Interviewer: The target is an SMI1/KNR4 family protein from Morganellaceae: MENKMNTIIIDSDLPLNEFDISQIRAMVNYLIPTEYIDFIKKYNGGVPEPDSFNIQKINDASTINRFLGVKKEKNQNSDIFYFFKVYKNRIPSGYLPIGYDIGGNLILIKLGNDDAKVFFWDHELEADEGEEPTLENIYYLADSINDFLSSLFLIEI

The starting minibinder is: QNPVRIKGVRGLKNPADKAFYVPIFAPKVYEWLQRALAESTDPAERAELRRLIAELLGGRPPQDVLDEFVRVRARFRQ

Modelled complex:
Amino acid sequence: MENKMNTIIIDSDLPLNEFDISQIRAMVNYLIPTEYIDFIKKYNGGVPEPDSFNIQKINDASTINRFLGVKKEKNQNSDIFYFFKVYKNRIPSGYLPIGYDIGGNLILIKLGNDDAKVFFWDHELEADEGEEPTLENIYYLADSINDFLSSLFLIEI
Amino acid sequence: QNPVRIKGVRGLKNPADKAFYVPIFAPKVYEWLQRALAESTDPAERAELRRLIAELLGGRPPQDVLDEFVRVRARFRQ
Repeated sequence: MENKMNTIIIDSDLPLNEFDISQIRAMVNYLIPTEYIDFIKKYNGGVPEPDSFNIQKINDASTINRFLGVKKEKNQNSDIFYFFKVYKNRIPSGYLPIGYDIGGNLILIKLGNDDAKVFFWDHELEADEGEEPTLENIYYLADSINDFLSSLFLIEI
Repeated sequence: QNPVRIKGVRGLKNPADKAFYVPIFAPKVYEWLQRALAESTDPAERAELRRLIAELLGGRPPQDVLDEFVRVRARFRQ
């Protein structure tokens, strides 16, 4: 681990105001980690550079397409409220989508305590229609958002 | 070093997801192919990479292109 890169976030939208923060909190029934609130206030969505991450449980890598935010002109493919609406019954309770990869898989954070652990959700392995979401297709990525960002790299094929 | 294994898209559990990720995945595969071509100095490898770029632009499924791309890079690293 000798090649550390400073991760930057590009293409963020206009900064959130306190009303936006209050609406994010109202969307869920769980404590939102302070780190995530600070992160989305600093970067209202955007694209990380570098953008790739390892999924150690399955020995694969992937690439983040973007982190979600609150868009002044609503864009469903970047909107945190839209993603929560679409995915809330497809993911276990206590998780919040905060981004997605190039394959349409989600980057989640765990809610309910203050450590903002980061997870990967594999849409190809989700529970069948009519079944409850499980943890079988959710994989640990990092202990915190800052740790996750610090671990990003560029894939070279 | 072992070739990187890339989490691709092998199947479709929820059909609604296709419209979401299909316009994202192909451009990323294209970007990776172009980067590999720019750094490659082996004429045979370059020919394979150019073929894969043409096939991707011609509508070959991006997962099939990516799978072959990984195999091509592994072949020429030896």

Designer: All structures and outcomes here are computed predictions, with no binding measurements behind them.

Interviewer: What does K13Y+W32F do?

Designer: It is predicted to be severely damaging. The binder's Lys13, in a loop, loses its salt bridge to target Asp128 and its contacts with Glu124 and Glu126. Phe32, on helix 1, keeps the tryptophan's hydrophobic partners, target Ile102, Ile155 and Ile157. A smaller ring may fill that surface less well, but the two mutations cannot be separated.

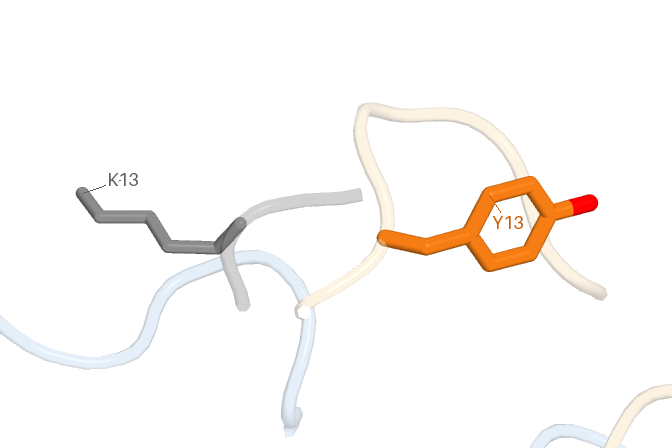
K13Y with the old binder laid onto the new pose, old side chain gray and new orange; target residues, blue in close-ups, are too distant to appear. Here and below, any dashes link polar atoms that lie close in one sampled model; some don't hold up in repeat predictions, and the text doesn't count them.

Interviewer: And R10F+K13T+F20L?

Designer: This mutant is predicted to be tolerated, with no real change, so the baseline stays. Binder Phe10 shifts a backbone hydrogen bond from target Glu124 to His123. Leu20, on helix 1, keeps target Asn77 but gives up Phe83, Tyr100 and Gly104. The binder's Thr13 has no lasting partner, which suggests that the lysine's salt bridge is dispensable.

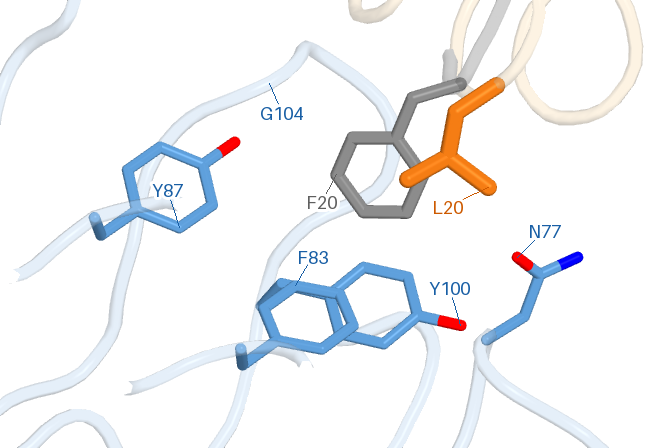
F20L with target Asn77, Phe83, Tyr87, Tyr100 and Gly104.

Interviewer: How does Y21Q+F69W fare?

Designer: The prediction is that it is severely damaging, with no reliable placement of the binder. In the baseline, Tyr21 on helix 1 lies against target Gly103, Gly104 and His123, while Phe69 on helix 3 meets target Ile157. Glycines leave backbone exposed for a flat ring to cover, which glutamine may do poorly. Tryptophan could also be too bulky.

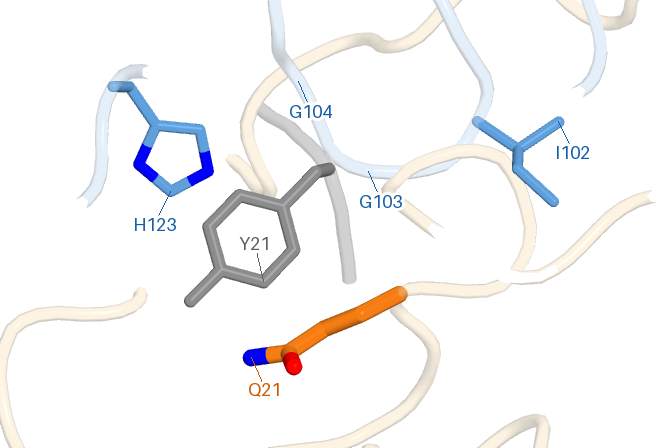
Y21Q laid onto the earlier design's pose, with target Ile102, Gly103, Gly104 and His123.

Interviewer: What about W32Y+R77N?

Designer: It is predicted to be damaging. Binder Tyr32 gains a hydrogen bond to target Thr63 but loses Ile157. Near the binder's end, Arg77 only grazes the target, as does the asparagine. Both smaller rings at position 32 appear in poorer mutants, hinting that tryptophan's breadth matters.

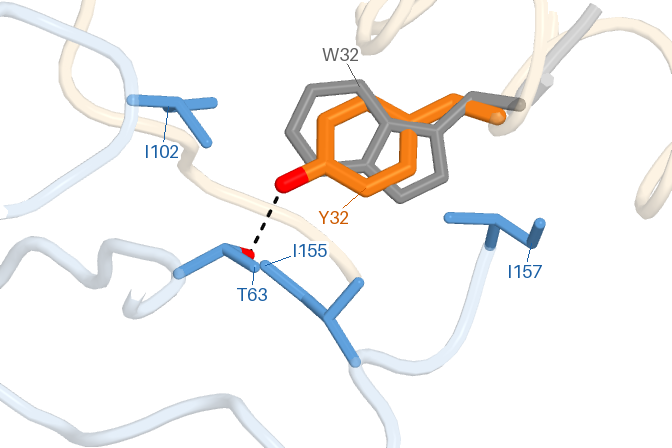
W32Y with target Thr63, Ile102, Ile155 and Ile157.

Interviewer: What happens with R5F+F20H+I24K?

Designer: These are predicted to be damaging together. In the binder's opening loop, Phe5 loses the salt bridge to target Asp60 and the backbone hydrogen bond to Ala61. His20 hydrogen-bonds to target Asn77 but leaves the aromatic neighbours. Lys24, on helix 1, keeps target Tyr100 while losing Asn65 and Ile102. A charge probably suits that partly hydrophobic spot poorly.

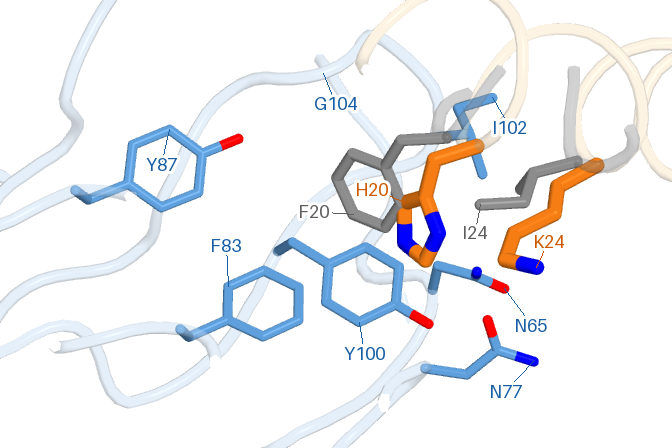
F20H and I24K with target Asn65, Asn77, Phe83, Tyr87, Tyr100, Ile102 and Gly104.

Interviewer: And V9Y+R35L?

Designer: The pair is predicted to be tolerated, leaving the baseline in place. The binder's loop residue Tyr9 reaches beyond target Gly103 to His123 and Glu124. On helix 1, Leu35 cannot make the arginine's hydrogen bond to the backbone of target Ile155. Gain and loss may cancel, or both may matter little.

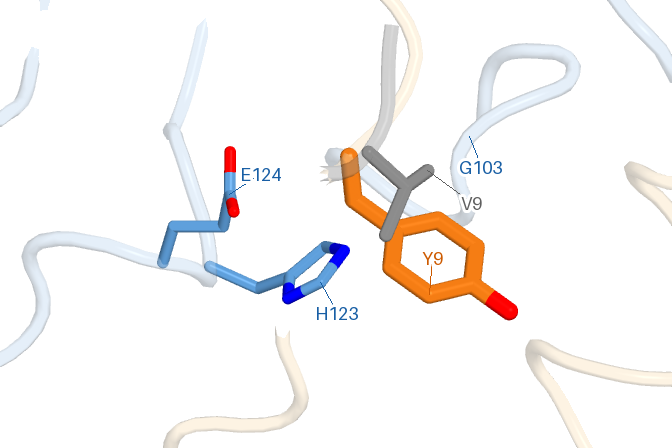
V9Y with target Gly103, His123 and Glu124.

Interviewer: What comes of N14D+Y21F+I24V?

Designer: This too is predicted to be tolerated, without displacing the baseline. The binder's loop residue Asp14 loses the asparagine's contact with target Arg90. Phe21 still covers target Gly103 and Gly104, trading His123 for Tyr100, and Val24 keeps target Asn65 and Ile102. The ring at binder position 21 seems more important than its hydroxyl.

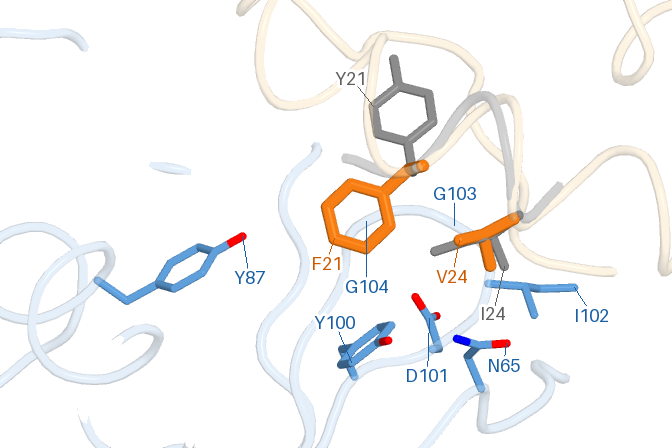
Y21F and I24V with target Asn65, Tyr87 and Tyr100 through Gly104.

Interviewer: What about N14E+R73L?

Designer: It is predicted to be severely damaging, and the binder sits differently. Neither new residue holds a contact. Arg73, on helix 3, normally rests against target Ile157 and hydrogen-bonds to its backbone, a bond leucine's side chain cannot make. Since aspartate is accepted at binder position 14, losing the arginine is the likelier cause.

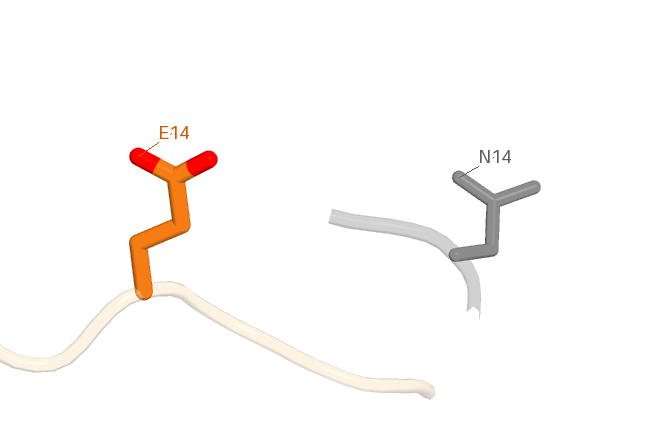
N14E with the old binder laid onto the new pose and no target residue near enough to draw.

Interviewer: And F25R+R73M?

Designer: Severely damaging is the prediction, and no dependable complex emerges. The binder's Phe25, on helix 1, normally touches target Ile102, so arginine would bring a charge to a hydrophobic patch. Methionine, like leucine, lacks Arg73's hydrogen-bonding group. Either could be responsible.

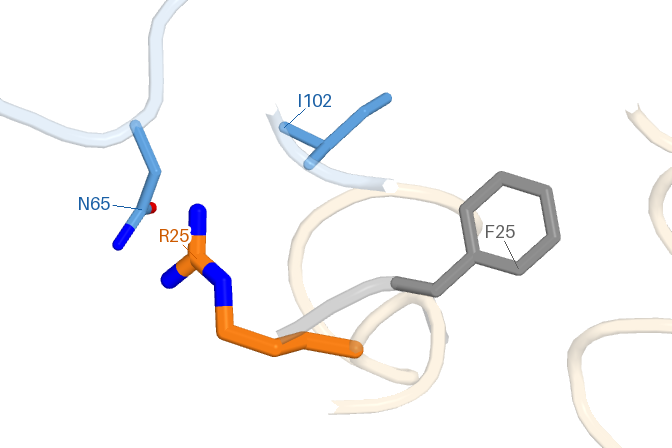
F25R laid onto the earlier design's pose, with target Asn65 and Ile102.

Interviewer: How does K7R+D17E do?

Designer: It is predicted to be advantageous and becomes the baseline. The binder's loop residue Lys7 has a salt bridge to target Asp122; arginine keeps it and adds Asp60 and Glu124, though it leaves Ile55 and Ile58. Its broad guanidinium group plausibly suits this acidic cluster. On helix 1, Glu17 retains the salt bridge to target Arg90 without the aspartate's closeness to the like-charged Glu126. Both mutations may contribute.

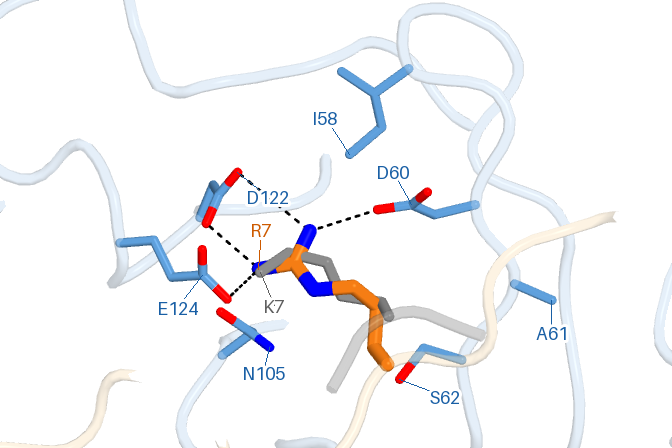
K7R with target Ile58, Asp60, Ala61, Ser62, Asn105, Asp122 and Glu124.

Interviewer: From there, what does I24W+F69A+R77Q do?

Designer: It is predicted to be severely damaging. Binder Trp24 exchanges target Ile102 for Tyr100, and Ala69 scarcely reaches target Ile157. Gln77 loses the hydrogen bond that Arg77 makes to that isoleucine's backbone in this baseline. A looser hold on both isoleucines may explain the result.

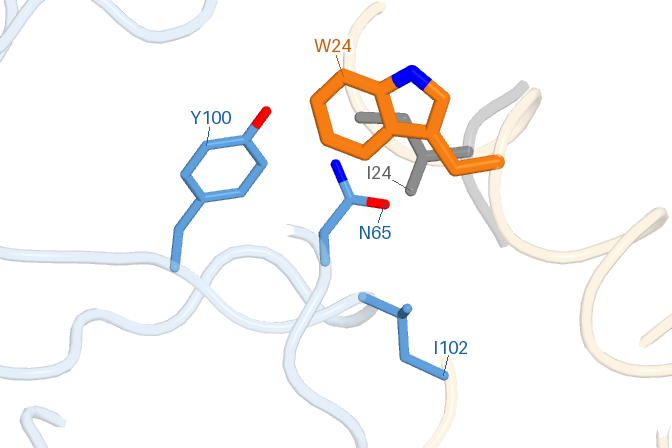
I24W with target Asn65, Tyr100 and Ile102.

Interviewer: And A36V+E39R+L66S?

Designer: This mutant is predicted to be severely damaging, with no trustworthy binding arrangement. The binder's Ala36 on helix 1 and Leu66 on helix 3 only brush target Ile157. Glu39, also on helix 1, sits near target Glu156, so reversing its charge looks favorable on paper. The contacts do not explain the outcome, though valine or serine might disturb the binder's own helix packing.

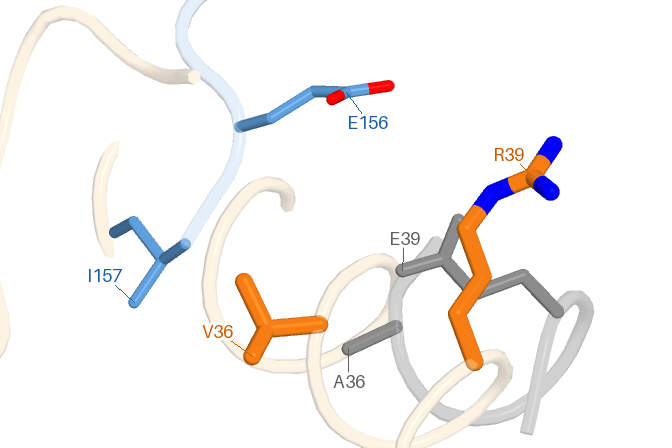
E39R and A36V laid onto the earlier design's pose, with target Glu156 and Ile157.

Interviewer: What about R5I+R7Y?

Designer: The pair is predicted to be severely damaging. Binder Ile5 has a backbone hydrogen bond to target Asp60, and Tyr7 touches target Ile58, Asp122 and Glu124. But the arginines' salt bridges vanish, along with their backbone pairing to target Asn59 and Ala61. Neutral side chains appear to be poor partners for this acidic region.

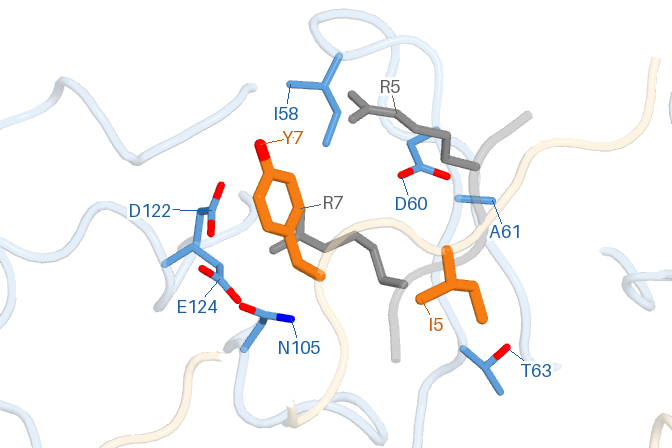
R7Y and R5I with target Ile58, Asp60, Ala61, Thr63, Asn105, Asp122 and Glu124.

Interviewer: How about L12I+L66F+V70I?

Designer: It is predicted to be damaging. The binder's loop residue Ile12 still meets target His123, and positions 66 and 70 on helix 3 remain marginal to target Ile157. Elsewhere, binder Val4 loses target Asp60 and Ala61, and Arg7 loses target Phe120. Any effect seems indirect, since the mutated residues keep their contacts.

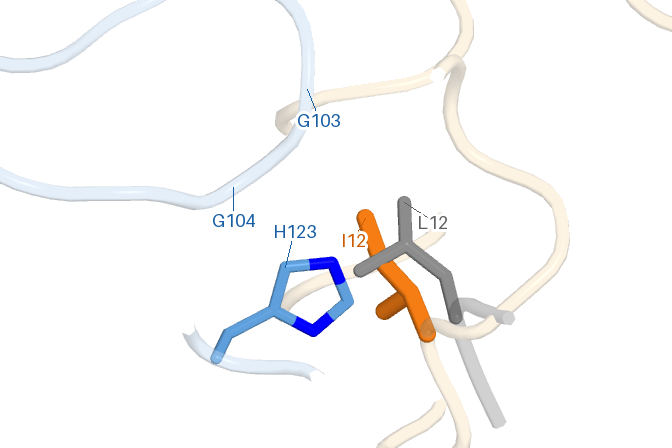
L12I with target Gly103, Gly104 and His123.

Interviewer: And G11I+A36I+E39N?

Designer: They are predicted to be severely damaging, leaving the binder's position uncertain. The binder's Gly11 hardly touches target His123, but its loop may need glycine's flexibility. Asn39 would remove the repulsion with target Glu156, while Ile36, like valine earlier, puts a branched side chain in place of a small helix-favoring one. The cause remains unresolved.

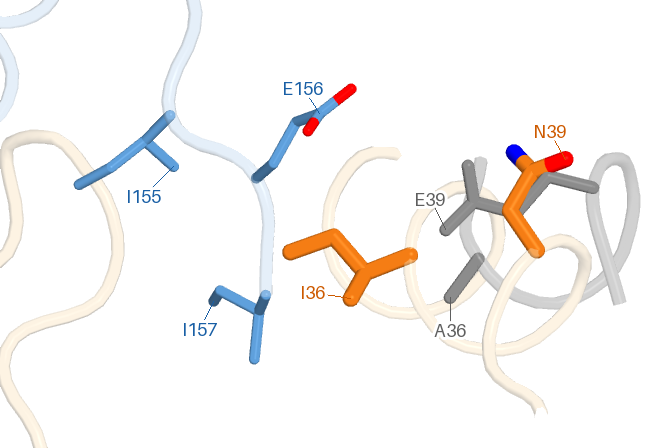
E39N and A36I laid onto the earlier design's pose, with target Ile155, Glu156 and Ile157.

Interviewer: What does V4I+V9I+F69M do?

Designer: It is predicted to be advantageous and becomes the baseline. In the binder's opening loop, Ile4 adds target Asn59 to Asp60 and Ala61, while Ile9 stays peripheral to target Ile102 and Gly103. Met69 preserves the contact with target Ile157, perhaps adapting to it more easily than a ring. Binder Asn2 also gains a backbone hydrogen bond to target Asn59, and Arg5 a salt bridge to target Glu124. No mutation can be credited alone.

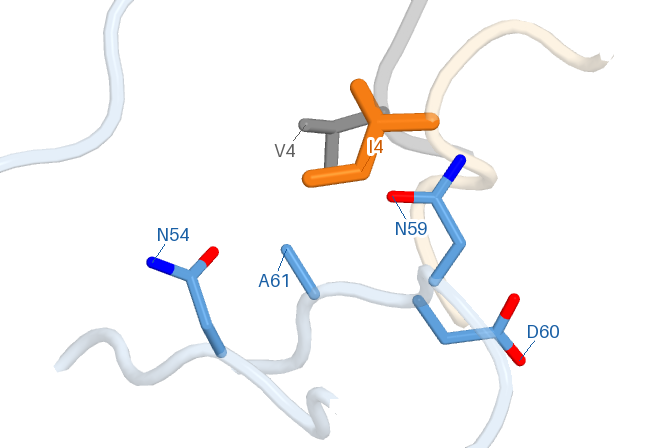
V4I with target Asn54, Asn59, Asp60 and Ala61.

Interviewer: Which design is best overall?

Designer: The one carrying V4I+K7R+V9I+D17E+F69M, which is predicted to be far better than the start and has a confidently modelled interface: QNPIRIRGIRGLKNPAEKAFYVPIFAPKVYEWLQRALAESTDPAERAELRRLIAELLGGRPPQDVLDEMVRVRARFRQ

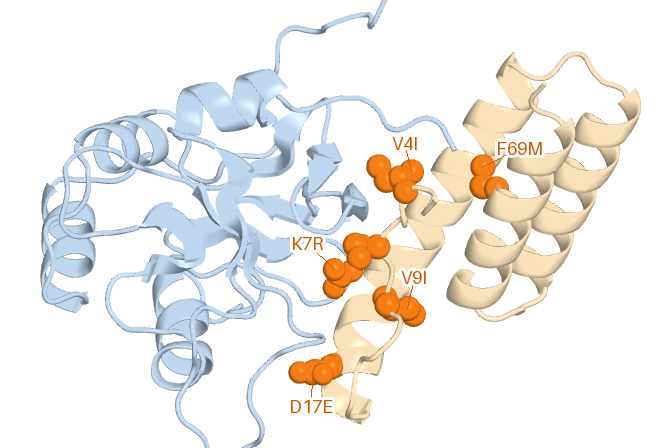
The final complex, target pale blue and binder pale orange, with side chains that differ from the start as orange spheres.

Interviewer: What does this target want from a binder?

Designer: The predictions favor an opening loop that pairs its backbone with target Asn59 and Ala61, with arginines at binder positions 5 and 7 facing target Asp60, Asp122 and Glu124.

On helix 1, they favor an aromatic ring at 21 over target Gly103 and Gly104, a modest aliphatic residue at 24 and phenylalanine at 25 against target Ile102, and tryptophan at 32 spanning target Ile102, Ile155 and Ile157. Binder Lys28 pairs with target Asp51 throughout the starting and final models, though it is never mutated.

Around target Ile157, they favor methionine or phenylalanine at binder position 69, with Arg73 and Arg77 hydrogen-bonding to the target's backbone. Binder positions 9, 10, 20 and 35 look more forgiving.

The changes to avoid are removing those arginines, shrinking the binder's Trp32, placing charges beside target Ile102 and enlarging the binder's Ala36. Each warning is an inference, because every mutant combines several mutations.